# Shaping a nanobody against a RelE/ParE family toxin

The target is a RelE/ParE family toxin from a type II toxin-antitoxin system of Planctomycetales.

Target sequence: MSRRVSLTDRARRQLDDAAEWWSKNRSAEQAERWADLFTQAILDLGESAQRQPRARESKSLPIELRELLFGLGKKPSHRALFAIRPDQVVVYAIRHVSQSDVGIDDL

Starting nanobody (VHH) sequence: EVQLVESGGGVVQPGGSLRLSCVASRITLDIYYMAWYRQTPGNQRDWLATIFIAGFKIYADSVKGRFTVSRDNAKNTVYLQMNSLRPEDTALYYCRDSSNGYWGQGTLVTVSS

Predicted structure:
């Protein structure tokens, strides 16, 4: 039984920002390909969320964050930070892997 | 599972305009983007445009400046406004969302005098 997967308003804006980065820095076609595959990986969290590792930030926060790493090549470019609730997976942030750790104010 | 239904196709003269609609059968507001594709007989589907969940838009070079994608969340509908239509835009047009459901029937656009 899969869980519903949802994004906070902030995570939604961050998804768009990442797509824009790909579009400007590579091509519109690469942005579309990245977005198609990444959003599919995010939706797959409905089945796989409990298998994903805890994010390094989790120990510093009042919620248990896990991370989904994703990239088009061999190395991940982005991470989705999420928490598991009984009936849903909530994605709080989508960040490039090089960005600094999230804090409570980033969620 | 979300079903998407395309409509708004028809016959139009070169230089004309047409607006296509893509209506979701259920509310799917948690995570999605919506994309438009088109296909001619014997060829693969070509990606045209995508609108992302917070409104960022991208376009294939072949349609940039002529086509505009937009969304009305209250109606669960994404639109493709097609201007300055050319005979080579004649095709079957499809929409798809991030759930990657099955391809539907599409809506036919014919551009001819």
């Amino acid at each position: 039984m899969s869980r519903r997967v949802s994004l906070t308003d902030r995570a939604r804006r961050q998804l768009d920002d990442a797509a824009e980065w790909w579009s400007k820095n590579r091509s519109a076609e690469q942005a579309e390909r990245w977005a198609d595959l990444f959003t599919q990986a995010i939706l797959d969290l409905g089945e796989s969320a409990q298998r994903q590792p805890r994010a390094r930030e989790s120990k510093s926060l009042p919620i248990e964050l896990r991370e989904l790493l994703f990239g088009l090549g061999k190395k991940p470019s982005h991470r989705a930070l999420f928490a598991i609730r009984p009936d849903q997976v909530v994605v709080y942030a989508i960040r490039h892997v090089s960005q600094s750790d999230v804090g409570i104010d980033d969620l | 599972e979300v079903q998407l239904v395309e409509s708004g196709g028809g016959v139009v003269q070169p230089g004309g305009s047409l607006r296509l609609s893509c209506v979701a059968s259920r509310i799917t507001l948690d995570i999605y983007y919506m994309a438009w594709y088109r296909q001619t007989p014997g060829n693969q589907r070509d990606w045209l445009a995508t609108i992302f969940i917070a409104g960022f838009k991208i376009y294939a070079d072949s349609v940039k400046g002529r086509f505009t994608v937009s969304r009305d969340n209250a109606k669960n509908t994404v639109y493709l406004q097609m201007n300055s239509l050319r005979p080579e835009d004649t095709a079957l047009y499809y929409c798809r969302d991030s759930s990657n459901g099955y391809w539907g029937q599409g809506t036919l656009v014919t551009v001819s005098s």

The site spans the target's strand residues Ser6 and Leu7 and two helical stretches, Arg12 to Ser23 and Ala28 to Leu43. Numbering is sequential along each chain and follows no antibody scheme.

All structures and outcomes here are computed, and none has been checked by experiment. Each trial is built on and compared with the best design so far, called the template. Every edit is to the nanobody, or binder.

## CDR1 and CDR2 against the strand and helices

Trial 1 combines Leu29→Ser, Tyr33→Glu and Ser98→Pro, and is predicted to diminish binding greatly. The variant has no reliably modelled position on the target. In the template, the Leu29 backbone hydrogen-bonds to target Arg12, Tyr33 lies against target Asp36 and Thr39, hydrogen-bonding to the former, and Ser98 only grazes the surface. A glutamate near Asp36 could be repelled and a proline could distort CDR3, but the trial cannot separate the edits.

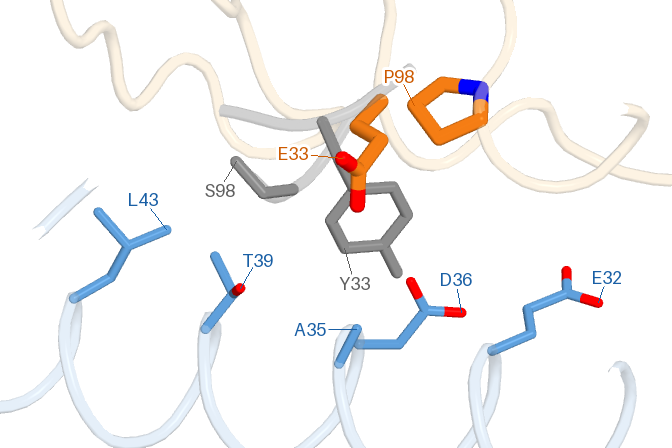
Tyr33→Glu and Ser98→Pro near target Asp36, Thr39 and Leu43, with old side chains in gray, new ones in orange and target residues in blue. These views use one predicted model apiece and draw its polar contacts as dashes; the text counts only contacts that most of the models share.

Trial 2, Asp30→Glu, leaves predicted binding about the same. The aspartate rests against target Arg4, Val5 and Ser6 and forms a salt bridge with Arg4, whereas the longer glutamate merely brushes Arg12. The salt bridge therefore seems dispensable. The template stays.

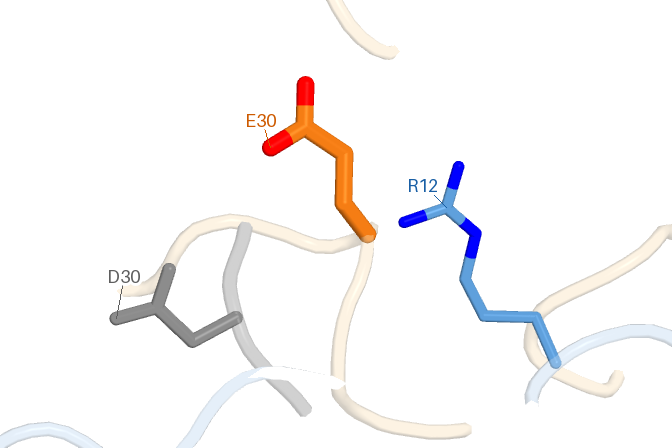
Asp30→Glu beside target Arg12, with the old binder laid onto the new pose.

In trial 3, Phe52→Ala, Ile53→Leu and Tyr59→Val together are predicted to diminish binding. Alanine loses the phenyl ring's contacts with target Ala19 and Ala35. Leu53 keeps the contacts with target Arg12 and Asp16 and adds Leu15, while position 59 remains peripheral. Elsewhere, binder Asp30 switches its salt bridge from Arg4 to Arg12, and Tyr33 loses its hydrogen bond to Asp36. Removing the ring is a plausible cause, though it is not isolated.

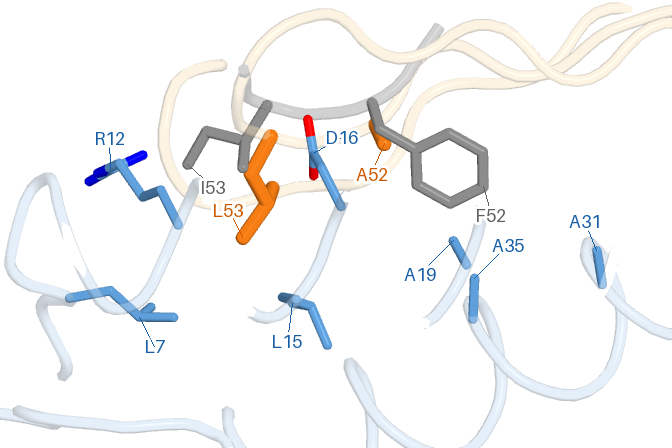
Ile53→Leu and Phe52→Ala among target Arg12, Leu15, Asp16, Ala19 and Ala35.

Trial 4 makes Leu29→Ser alone, which is predicted to boost binding. The backbone hydrogen bond to target Arg12 disappears, serine finds no lasting partner, and binder Asp30 no longer rests against target Arg4. These losses do not explain the gain. They do come from an edit shared with trial 1, so serine by itself cannot account for that outcome. Ser29 enters the template.

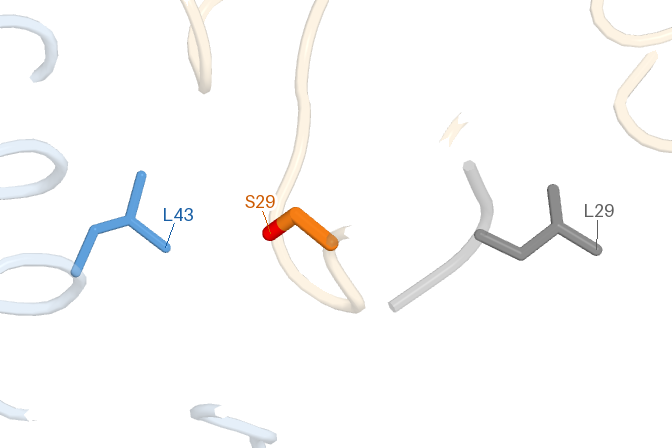
Leu29→Ser and target Leu43, with the old binder laid onto the new pose.

With Phe52→His in trial 5, predicted binding diminishes sharply. Phenylalanine lies against the methyl groups of target Ala19 and Ala35, while the histidine variant cannot be placed with confidence. Histidine keeps a ring but introduces nitrogens that need polar partners, so the result suggests that this spot favors a nonpolar side chain.

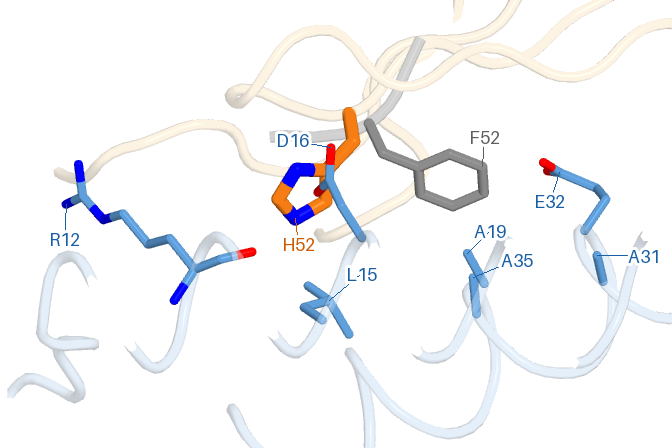
Phe52→His near target Leu15, Asp16, Ala19 and Ala35, with the variant laid onto the earlier pose.

Trial 6, Asp30→Asn, is predicted to boost binding. In the current template the aspartate rests against target Ser6. Asparagine keeps that contact, hydrogen-bonds to the backbone of target Leu7, and meets Arg12 through both packing and a backbone hydrogen bond. Binder Ile31 also reaches target Val5, and Tyr33 gains a hydrogen bond to Thr39. An amide can donate hydrogen bonds, which the carboxylates of aspartate and glutamate cannot, and this may suit the strand's backbone. Asn30 is carried forward.

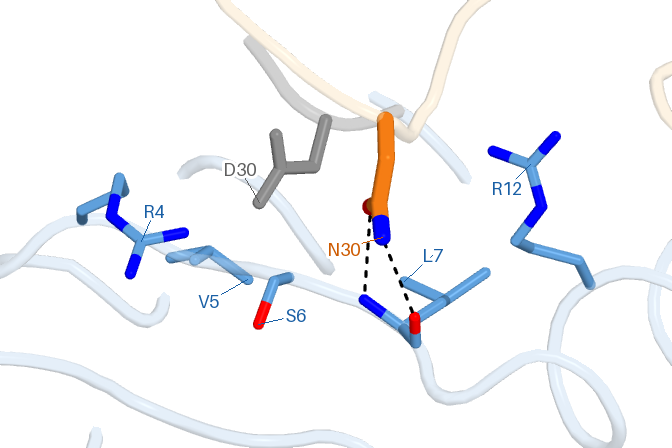
Asp30→Asn beside target Ser6, Leu7 and Arg12.

## CDR3 and the neighboring loops

Trial 7 brings together Tyr33→Ile, Ile53→Pro and Ser98→Tyr, a set predicted to boost binding. Ile33 keeps the contact that tyrosine now makes with target Leu15, but gives up hydrogen bonds to Thr39 and the Ala35 backbone. Pro53 stays against target Arg12 and Leu15 and, having no backbone NH, loses the hydrogen bond to Asp16. Binder Ile31 exchanges its contact with target Val5 for one with Thr39.

At position 98, where serine only skims target Thr39 and Gln40, tyrosine lies along Glu32, Ala35, Asp36 and Thr39 and hydrogen-bonds to Glu32. It may take over the stretch of helix that Tyr33 vacates, although no single edit can be credited. All three join the template.

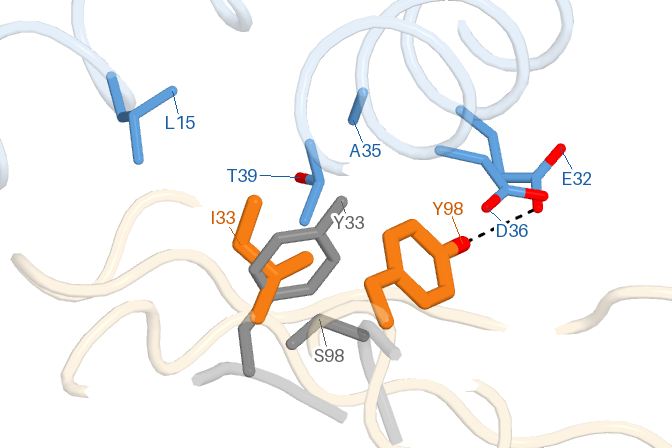
Ser98→Tyr and Tyr33→Ile against target Leu15, Glu32, Ala35, Asp36 and Thr39.

Trial 8, Ser99→Thr, makes no appreciable difference to predicted binding. Serine lightly touches target Thr39 and Leu43, and threonine, larger by a methyl group, settles against Leu43. The closer contact brings no evident benefit, and Ser99 remains.

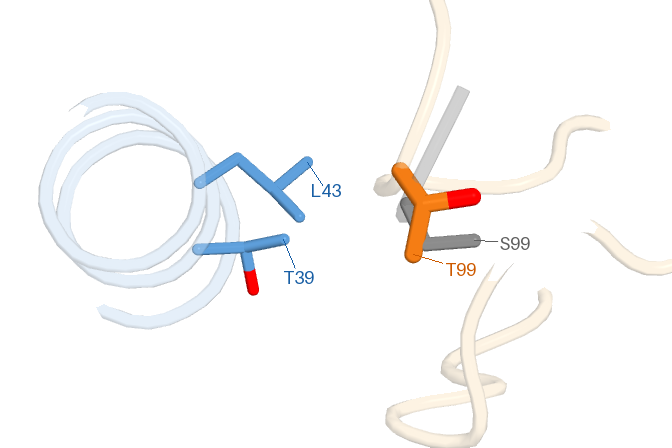
Ser99→Thr beside target Thr39 and Leu43.

In trial 9, Tyr32→His, Arg96→Tyr and Ser99→Lys are predicted to diminish binding severely. No dependable complex emerges. Binder Tyr32 and Ser99 have only marginal contacts in the template, but Arg96 forms a salt bridge with target Asp36. Losing that charge pair could matter, as could placing a long, charged lysine near target Leu43. The causes remain entangled.

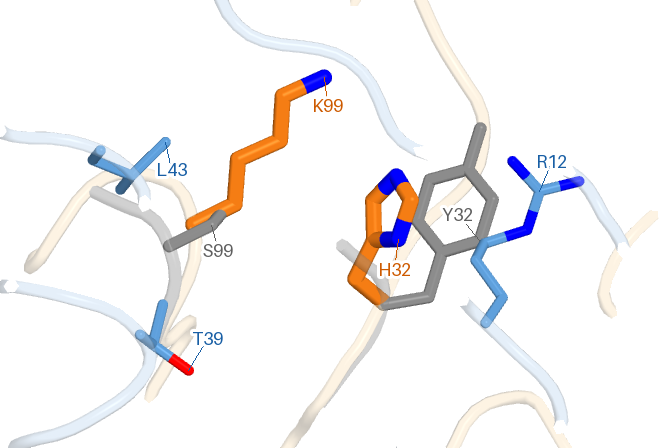
Ser99→Lys and Tyr32→His near target Arg12, Thr39 and Leu43, with the variant laid onto the earlier pose.

Trial 10 makes Tyr32→Ala, and predicted binding holds roughly steady. Both side chains scarcely reach target Arg12. Since the whole ring can go without clear cost, it appears to contribute little to the interface. The template is unchanged.

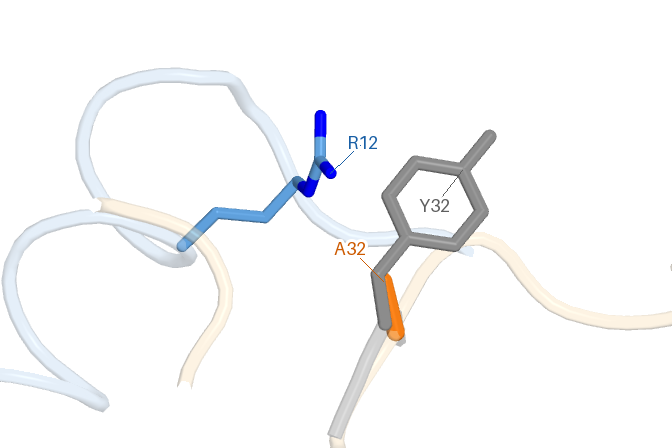
Tyr32→Ala beside target Arg12.

Ser99→Ile, in trial 11, is predicted to diminish binding. Like threonine, isoleucine sits against target Leu43, but this time binder Ile31 loses its contacts with Thr39 and Leu43. The bulkier side chain probably crowds a patch that CDR1 already covers. A new hydrophobic contact can thus come at the expense of existing ones.

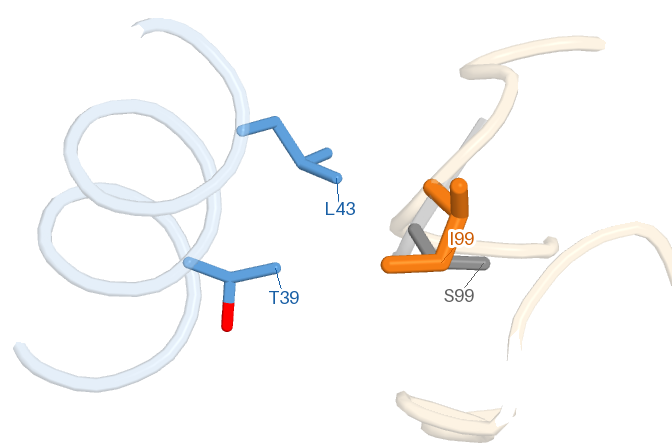
Ser99→Ile beside target Thr39 and Leu43.

## The CDR2 face and its surroundings

Trial 12, Pro53→Lys, is predicted to diminish binding greatly. Proline nestles against target Arg12 and Leu15, whereas lysine makes only glancing contact with Arg12 and Asp16. The disturbance spreads along the loop: binder Ala54 leaves target Arg13, and Phe56 loses its backbone hydrogen bond to Asp16. A flexible, positively charged side chain seems ill suited to a spot between an arginine and a leucine, even with an aspartate nearby.

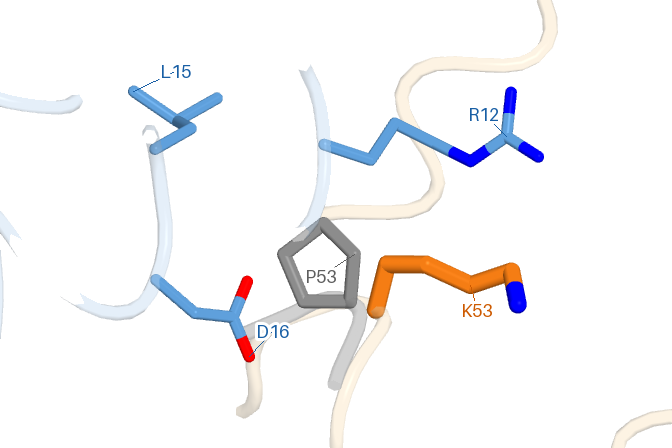
Pro53→Lys among target Arg12, Leu15 and Asp16.

For trial 13, Ile58→Val, the prediction is essentially unchanged binding. Isoleucine contacts target Ala31 and Glu32, and the shorter valine contacts Ala28 instead. Either branched, nonpolar side chain appears to find support on this helix. Ile58 stays.

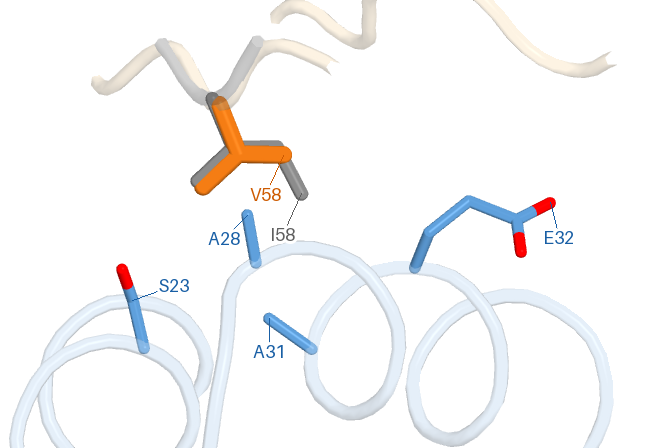
Ile58→Val near target Ala28, Ala31 and Glu32.

Trial 14 combines Tyr32→Asn, Phe52→Leu and Ser99→Ala, with little net effect on predicted binding. Asn32 loses a faint contact with target Arg12, and Ala99 skims Thr39 and Leu43 as serine does. Leu52 retains the phenylalanine's contacts with target Asp16 and Ala19 but not Ala35. Set beside the alanine and histidine variants, this suggests that position 52 needs nonpolar bulk more than an aromatic ring, though the accompanying edits could mask a cost. None is adopted.

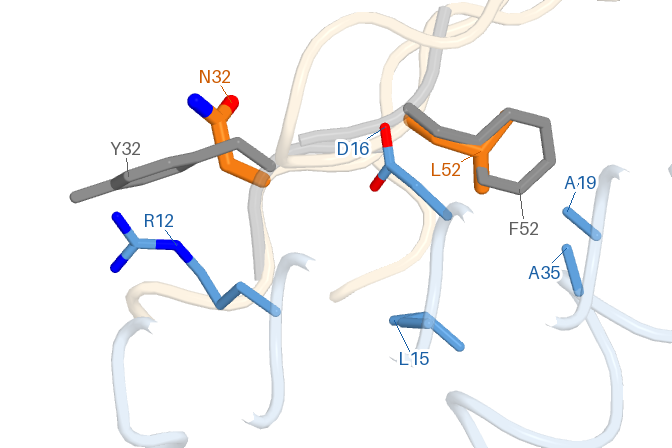
Phe52→Leu and Tyr32→Asn near target Arg12, Asp16, Ala19 and Ala35.

Trial 15, Tyr59→Glu, is predicted to be about neutral for binding. Old and new residues alike have only a slight contact with target Ala28, which may explain why so large a chemical change is tolerated. The template keeps Tyr59.

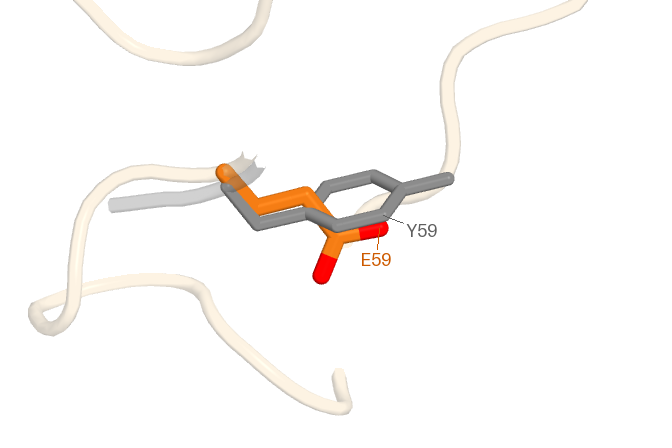
Tyr59→Glu, with no target residue close enough to be drawn.

In trial 16, the combination of Ile31→His, Ala54→Ile and Arg96→Gly is predicted to diminish binding steeply. The variant's placement on the target is uncertain, and each edit alters an established contact. Ile31 lies against target Leu7, Thr39 and Leu43, where histidine would add polarity. Ala54 sits against target Arg13 and Asp16, with a backbone hydrogen bond to the latter, and isoleucine may not fit there. Glycine removes the salt bridge to target Asp36. Any of these could contribute, and the template stands.

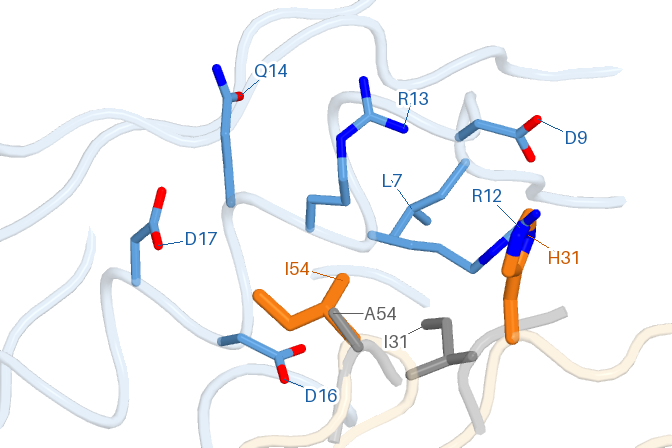
Ile31→His and Ala54→Ile near target Leu7, Arg12, Arg13 and Asp16, with the variant laid onto the earlier pose.

## What the target wants from a binder

The best design overall comes from trial 7 and carries Leu29→Ser, Asp30→Asn, Tyr33→Ile, Ile53→Pro and Ser98→Tyr. Its interface is confidently modelled, and it is predicted to bind far better than the starting nanobody.

Final sequence: EVQLVESGGGVVQPGGSLRLSCVASRITSNIYIMAWYRQTPGNQRDWLATIFPAGFKIYADSVKGRFTVSRDNAKNTVYLQMNSLRPEDTALYYCRDYSNGYWGQGTLVTVSS

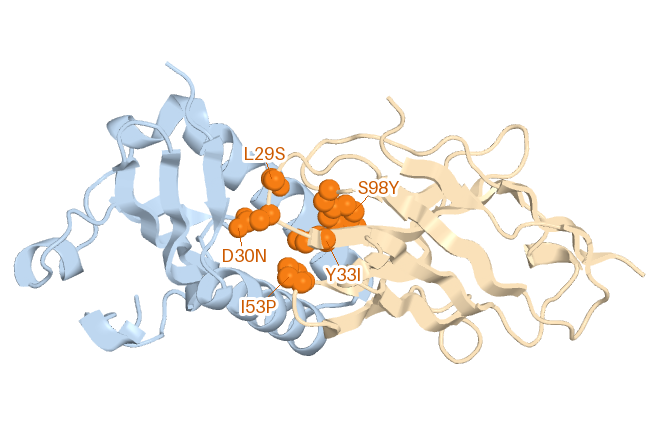
The whole final complex, with the target in pale blue, the binder in pale orange and the side chains that differ from the start as orange spheres.

In CDR1, the predictions favor serine over leucine at position 29 and a neutral amide at 30 that hydrogen-bonds to the target's Leu7 backbone. Nonpolar Ile31 covers target Leu7, Thr39 and Leu43, while Ile33 meets Leu15.

In CDR2, they favor a sizeable nonpolar residue at 52 and a nonpolar one at 53, where proline belongs to the best combination. The backbones of binder Ala54, Gly55 and Phe56 all hydrogen-bond to target Asp16, an arrangement that seems worth preserving.

The helix from target Ala28 onward is met by binder Trp47 and Ile58, by hydrogen bonds from Tyr37 and Tyr98 to Glu32, and by the salt bridge from Arg96 to Asp36. Both variants lacking Arg96 fare very poorly, although both carry other edits. Binder Asp61 lies close to the like-charged target Glu29, a possible liability that remains untested.

Binder positions 32 and 59 appear to allow considerable freedom, and 58 accepts valine. The predictions argue against histidine at 52, lysine at 53, and a side chain at 99 bulky enough to displace Ile31.